The target is a bacterial glutaredoxin: MPKAEVKIYTTDYCPYCKKAKSLLASKGLKYEEIDITNDPDTRSKLVQMTGRNTVPQIFINSKHIGGYTDLERDNMSGHLDLLLNEQESES

The starting antibody Fv, numbered sequentially along each chain, is: VH: QVQLVETGGGLVQPGGSLRLSCEASEIPLSTYDMTWVRQAPGKGLEWVSLIEDDGEKYLSDSLKGRFTVSRDNSKNTMNLEMNSLRAGDTAVYYCARIHVFSPDDGNVWGQGTTVTVSS VL: AIQLTQSPSSLSASVGDRVTITCQATHDLFIGDNWYQQKPGKAPKLLIYDASPLQTGVPSRFSGSGFGTTFTFTISSLQPEDIATYFCHQELDNNEIFGPGTKVEIK

Computed backbone of the complex, before any changes:
């Protein structure tokens, strides 16, 4: 069973996208990067799904975490580790 | 209060060299992205260089080969080495923390240091 | 290359007037813009980040809006202390992009 399923929506030249990917990698997480730089349909769908007009947008096990500052807040509070431990227990 | 102070500016001949320093108070520079921005007299803001928290360095394409950015963590300083200076390098040079990583971070600029390249 | 433009390049208005400055980006990076105020001889001061939120301590007469490639900065009632040059800006992953600035003067 793979560990947690992580998706991150990004554009080119986005500094917080780079920071978010670095944070995920520091936790040993493999993630699917969805580059929407030239993809207006996916941008519109992302806005409908999240209510957010920005990247990055991070999903873990289909749960919307938010952007980089949301991910960092979850990391600093230990909530991110709890999410990852839940997935490991289920596998 | 977080403060950034630039030093090392002055009058220099074309072809000369100068070293600018940015000293930070109350924050370790190694935990932030740090930026040099310059402003020629009467002109707009021009990005010069970035050094990321992980140590990766970026310079404006027009300045590569003449300028070098570095960080000295033991002194908590960011430095800009400027070589082969030209009249077009005359500017106020600012150091800044522009990228904000948490709600408690602030956007911070130094007061700038003036470099004048004149024969 | 990614660039920002601003319009107008300069303007002159009376105290109490509404002032609007537009910033255009060449690329839609799905990020907001920032707005700086700079007075002569001073460092830039951040007023607005991520298109609309005000930096702490910034008067409510300042506002920003926009997304995609078009961003707007507004002073609802111009005051004498608002004489300055205003820059839009976007953060990029390995550099910074500034607009050319808009000089605001009082008539």
């Amino acid at each position: 069973m793979p560990k947690a399923e992580v998706k991150i929506y990004t554009t080119d030249y986005c500094p917080y996208c780079k920071k978010a990917k670095s944070l995920l990698a520091s936790k040993g997480l493999k993630y699917e990067e969805i580059d929407i730089t030239n993809d207006p349909d996916t941008r519109s769908k992302l806005v409908q799904m999240t209510g957010r007009n920005t990247v990055p947008q991070i999903f873990i096990n289909s749960k919307h975490i938010g952007g980089y500052t949301d991910l960092e807040r979850d990391n600093m509070s230990g909530h991110l580790d709890l999410l990852l431990n839940e997935q490991e227990s289920e596998s | 209060q977080v403060q950034l102070v630039e030093t090392g500016g002055g009058l220099v001949q074309p072809g000369g060299s100068l070293r600018l320093s940015c000293e930070a108070s109350e924050i370790p520079l190694s935990t932030y992205d740090m930026t040099w921005v310059r402003q020629a007299p009467g002109k707009g803001l021009e990005w010069v260089s970035l050094i990321e928290d992980d140590g990766e360095k970026y310079l404006s394409d027009s300045l590569k080969g003449r300028f070098t950015v570095s960080r000295d963590n033991s002194k908590n300083t960011m430095n800009l080495e400027m070589n082969s200076l030209r009249a077009g390098d005359t500017a106020v040079y600012y150091c800044a923390r522009i990228h904000v990583f948490s709600p408690d971070d602030g956007n911070v600029w130094g007061q700038g240091t003036t470099v004048t390249v004149s024969s | 290359a990614i660039q920002l433009t601003q319009s107008p390049s300069s303007l002159s208005a009376s105290v109490g007037d509404r002032v609007t400055i537009t910033c255009q980006a060449t690329h839609d990076l799905f990020i907001g813009d920032n707005w700086y105020q700079q007075k002569p001889g001073k460092a830039p001061k951040l007023l607005i980040y991520d298109a609309s939120p005000l930096q702490t301590g910034v008067p409510s007469r300042f506002s920003g809006s926009g997304f995609g490639t078009t961003f707007t900065f507004t002073i609802s009632s111009l005051q004498p202390e608002d004489i300055a040059t205003y820059f839009c800006h976007q953060e990029l992953d390995n550099n910074e992009i500034f607009g050319p600035g808009t000089k605001v003067e009082i008539k």

All structures and outcomes here are computed predictions, untested by experiment.

The first candidate, light-chain F30M in CDR-L1, leaves the modelled interaction about as strong as before. The phenylalanine rests against target I36, R43, V47, N53, T54 and V55, with a backbone-to-backbone hydrogen bond to V55. Methionine keeps all of this except the V47 contact, suggesting that a flexible hydrophobic side chain can stand in for the ring. The starting design is retained.

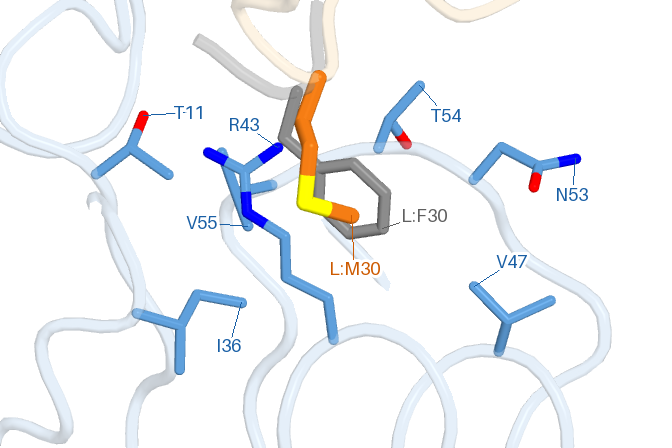
Light-chain F30M near target I36, R43 and V55, with the old side chain gray, the new one orange and target residues blue. In every panel, a dashed line is a polar contact in that particular model; some don't hold up in repeat predictions, and the text doesn't count them.

Light-chain D93K, in CDR-L3, strengthens the modelled interaction. Aspartate and lysine both lie against target Y13 and bond to its backbone, so the local contacts do not explain the gain. Elsewhere, heavy-chain D54 gains a salt bridge to target K18 and heavy-chain H99 meets target Y16, while light-chain L29 loses its backbone hydrogen bond to target T11. The benefit may come from this wider adjustment. D93K is carried forward.

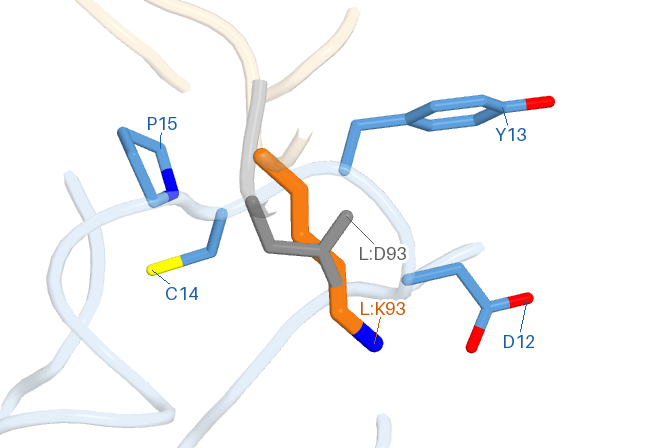
Light-chain D93K beside target D12, Y13, C14 and P15.

With light-chain L29K in CDR-L1, the modelled interaction gets weaker. Leucine sits against the ring of target Y13, a natural partner for a nonpolar side chain. A charge may suit that spot less well, but the lysine variant cannot be placed reliably on the target, so its contacts are unknown. Leucine stays.

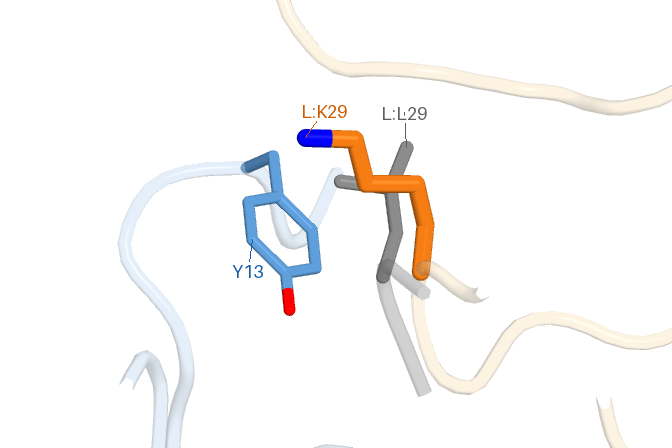
Light-chain L29K with target Y13.

Heavy-chain E52W+E56D, both in CDR-H2, makes the modelled interaction stronger. Position 52 trades a salt bridge with target K18 for a broad ring lying against target P15, K18 and K19. Lysines have long hydrocarbon stems, which, like proline, offer good surfaces for tryptophan. Meanwhile position 56, which only grazes K18 as glutamate, forms a salt bridge with it as aspartate.

Light-chain K93 also gains contact with target K18 and a hydrogen bond to the target D12 backbone, while heavy-chain H99 and P103 and light-chain I2 lose contacts. The pair plausibly adds buried surface while preserving charge pairing, though neither mutation can be credited alone. Both join the best design so far.

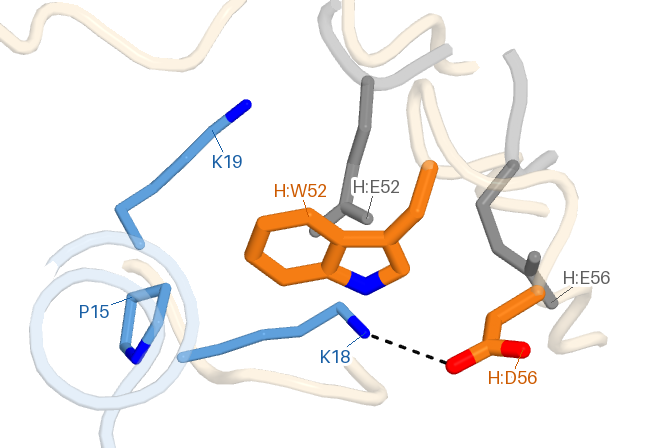
Heavy-chain E52W+E56D with target P15, K18 and K19.

Light-chain F30M, tried on this new background, makes no appreciable difference to the modelled interaction. Methionine gives up target T11 and I36, picks up N53, and keeps R43, T54 and V55, including the backbone bond. The site again seems to accept either hydrophobic residue, and phenylalanine remains.

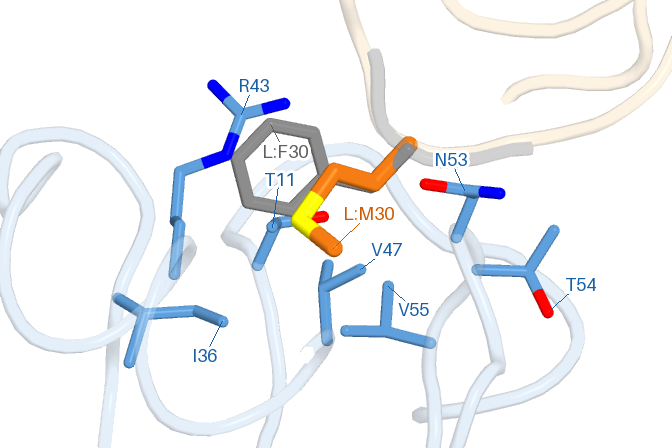
Light-chain F30M among target T11, I36, R43, N53, T54 and V55.

Heavy-chain D54H + light-chain L29R weakens the modelled interaction. In CDR-H2, histidine touches and hydrogen-bonds to target K18 but lacks the aspartate's salt bridge. The arginine still lies against target Y13, as leucine does. Heavy-chain W52 loses target K19, and light-chain K93 loses target D12 and K18, although light-chain F30 gains target L46. Poorer pairing around the target lysines is a plausible cause, but the mutations' effects cannot be separated. Neither is kept.

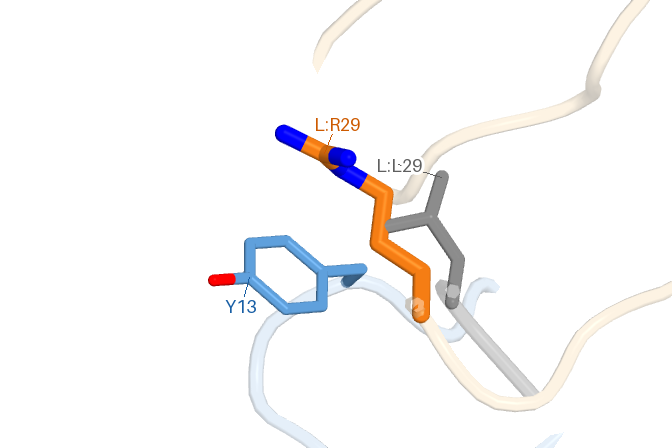
Light-chain L29R next to target Y13.

The candidate heavy-chain F101E + light-chain L92S gives a weaker modelled interaction. In CDR-H3, phenylalanine covers target Y16, K19 and Y68, whereas glutamate offers only a salt bridge to K19. In CDR-L3, leucine and serine alike merely brush target Y13 and P15. The new charge pair probably fails to repay the lost contact with the tyrosines, though serine may contribute to the decline. The pair is dropped.

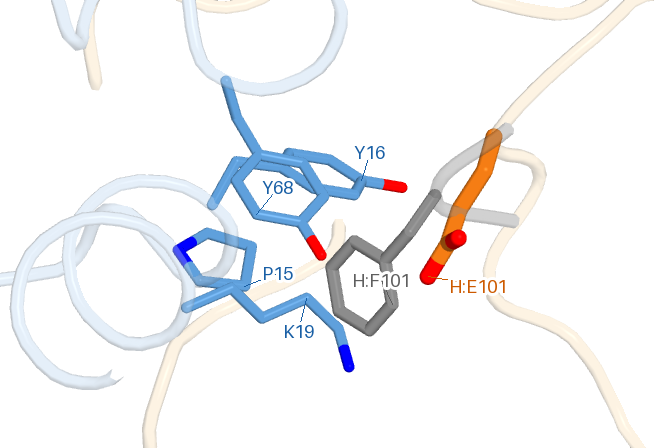
Heavy-chain F101E with target P15, Y16, K19 and Y68.

Heavy-chain F101M yields a stronger modelled interaction. Methionine keeps target K19 and Y68 while letting go of Y16. Heavy-chain H99 now rests against target K19, and heavy-chain D53 loses its salt bridge to that lysine. These contacts do not clearly explain the gain; perhaps a flexible nonpolar chain fits between K19 and Y68 more comfortably than a rigid ring. F101M enters the best design so far.

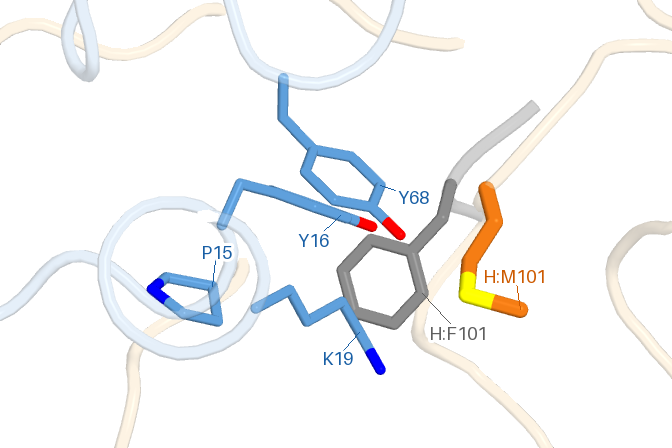
Heavy-chain F101M with target P15, Y16, K19 and Y68.

When light-chain G32R is introduced in CDR-L1, the modelled interaction weakens. Glycine lies just within reach of target T54, and arginine finds no lasting partner. Light-chain I2 regains target Y13, but heavy-chain H99 loses target K19. The loop may need glycine's small size or backbone freedom, and glycine is retained.

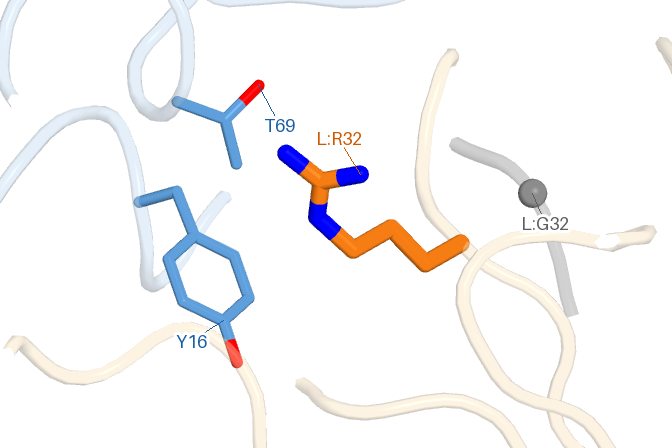
Light-chain G32R with target Y16 and T69.

Heavy-chain D33M + light-chain K93E leaves the modelled interaction weaker. In CDR-H1, the aspartate's salt bridge to target K19 disappears, and methionine makes no consistent contact in return. Glutamate at light-chain 93 keeps the backbone bond to target Y13 and touches Y13 and K18, but loses the hydrogen bond to the target D12 backbone. Unlike lysine, a carboxylate cannot donate to a backbone carbonyl. Either loss could matter, and both mutations are discarded.

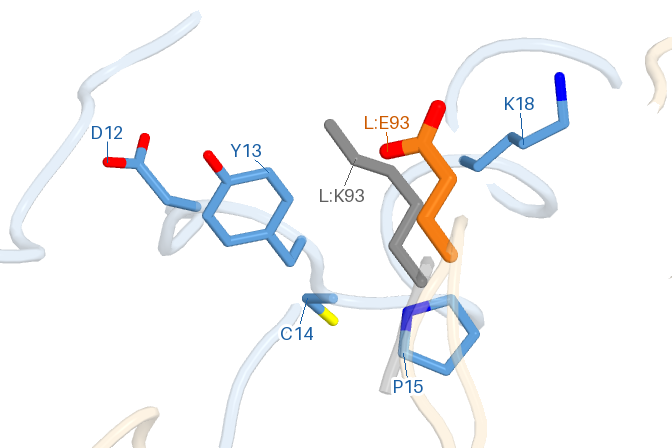
Light-chain K93E beside target D12, Y13 and K18.

With heavy-chain H99Y + light-chain K93I, the modelled interaction loses strength. In CDR-H3, tyrosine keeps histidine's contact with target K19, extends to Y16 and Y68, and hydrogen-bonds to Y68. Isoleucine spreads over target Y13, C14, P15 and K18, keeping the Y13 backbone bond but losing the one to D12. Light-chain E91 shifts its nonpolar contact from target Y16 to P15. Broader contact is no guarantee of improvement: the lost bond or crowding near target Y16 may outweigh it. The best design so far is unchanged.

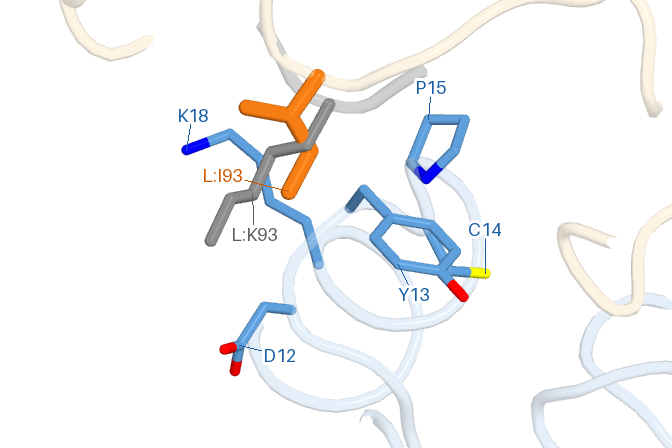
Light-chain K93I beside target D12, Y13, C14, P15 and K18.

Heavy-chain H99S + light-chain E91D makes the modelled interaction far weaker. Beforehand, histidine leans on target K19, and the CDR-L3 glutamate both touches and hydrogen-bonds to target Y16. Both replacements are shorter and may fall short of those partners, even though aspartate preserves the charge. No dependable bound structure emerges to check this, and the candidate is set aside.

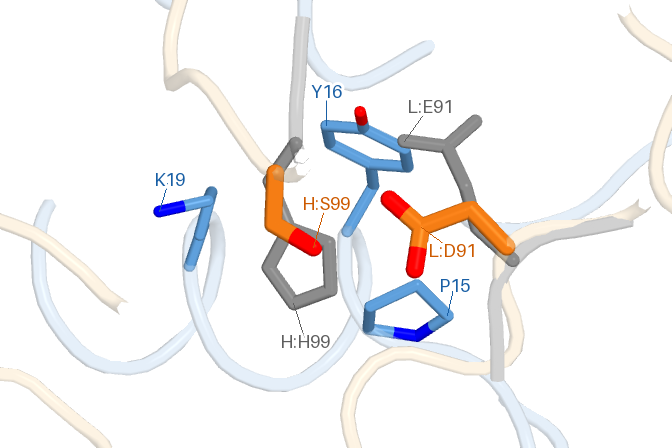
Heavy-chain H99S + light-chain E91D laid onto the earlier design's pose, with target P15, Y16 and K19.

Light-chain L29V+G32D weakens the modelled interaction sharply. Valine shortens the side chain that meets target Y13, while aspartate adds bulk and charge where glycine skims target T54. The variant's placement is too uncertain to assign new contacts, but the result fits the earlier signs that these CDR-L1 positions tolerate change poorly. Neither mutation is adopted.

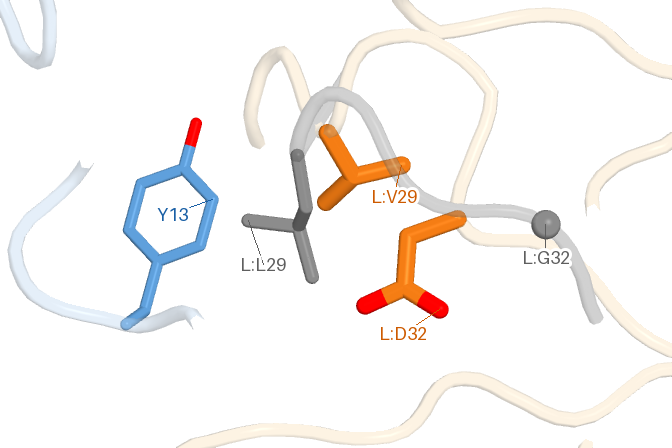
Light-chain L29V+G32D with target Y13.

For heavy-chain H99I + light-chain I31S, the modelled interaction comes out weaker. Isoleucine at heavy-chain 99 contacts target Y16 instead of K19, while light-chain 31, in CDR-L1, stays at the fringe of target N53 and T54. Losing the histidine may be the cost, although every mutation tried there comes paired with another. Both original residues stay.

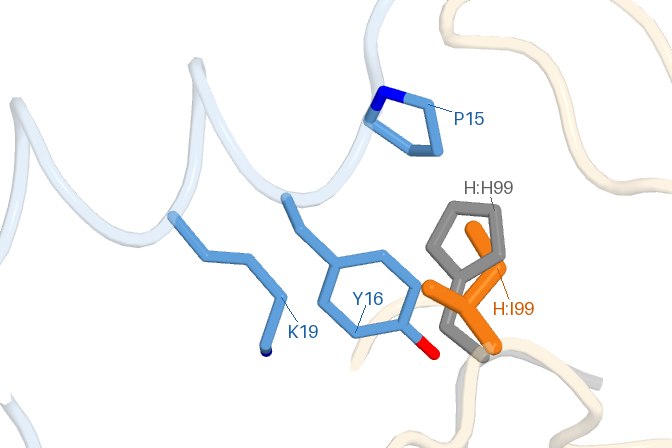
Heavy-chain H99I near target P15, Y16 and K19.

Light-chain F30E produces a weaker modelled interaction. Glutamate keeps the backbone bond to target V55 and adds a salt bridge to R43 and a hydrogen bond to Y13, but gives up the ring's packing against I36 and V55. Heavy-chain H99 also loses target K19. Since methionine is tolerated here, the likely need is hydrophobic bulk, with the new polar bonds failing to offset the cost of taking a charge out of water. Phenylalanine is kept.

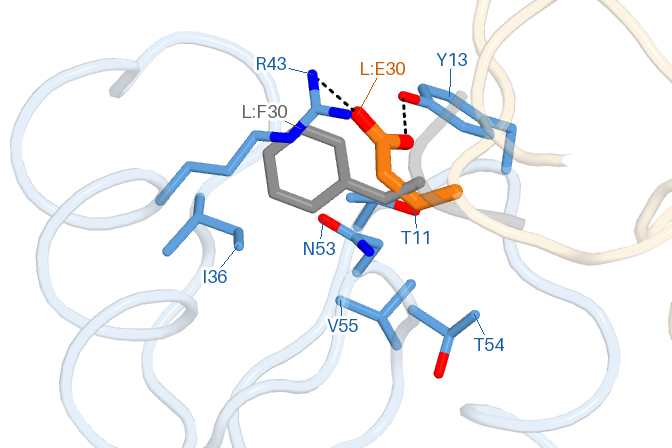
Light-chain F30E among target Y13, I36, R43, T54 and V55.

The best design overall carries heavy-chain E52W+E56D+F101M and light-chain D93K. Its modelled interaction is far stronger than that of the start, and its interface is predicted with moderate confidence. Its sequence is: VH: QVQLVETGGGLVQPGGSLRLSCEASEIPLSTYDMTWVRQAPGKGLEWVSLIWDDGDKYLSDSLKGRFTVSRDNSKNTMNLEMNSLRAGDTAVYYCARIHVMSPDDGNVWGQGTTVTVSS VL: AIQLTQSPSSLSASVGDRVTITCQATHDLFIGDNWYQQKPGKAPKLLIYDASPLQTGVPSRFSGSGFGTTFTFTISSLQPEDIATYFCHQELKNNEIFGPGTKVEIK

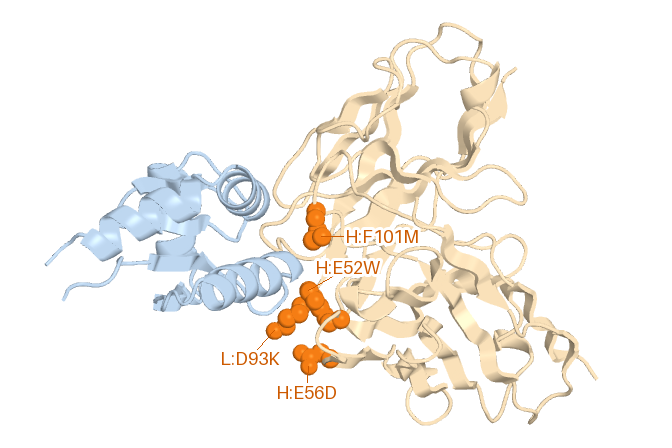
The whole final complex, with the target pale blue, the binder pale orange and side chains that differ from the start as orange spheres.

Against this target, the predictions favor surrounding target K18 and K19 with both negative charge and nonpolar surface. Heavy-chain D54 and D56 pair with K18, and heavy-chain D33 with K19. Heavy-chain W52 covers both lysines and target P15, heavy-chain H99 rests on K19, and a flexible hydrophobic residue at heavy-chain 101 spans target K19 and Y68.

On the light chain, they favor leucine at 29 against target Y13, and phenylalanine or methionine at 30 beside target R43, T54 and V55. They also favor glycine at 32, a glutamate at 91 that reaches target Y16, and lysine at 93 bonding to the backbone of target D12 and Y13.

They argue against charged side chains at light-chain 29, 30 and 32, and against trading hydrophobic packing for a salt bridge. Removing the acids at heavy-chain 33 and 54, or replacing heavy-chain H99 or light-chain E91, also looks unfavorable, though that evidence comes only from paired mutations.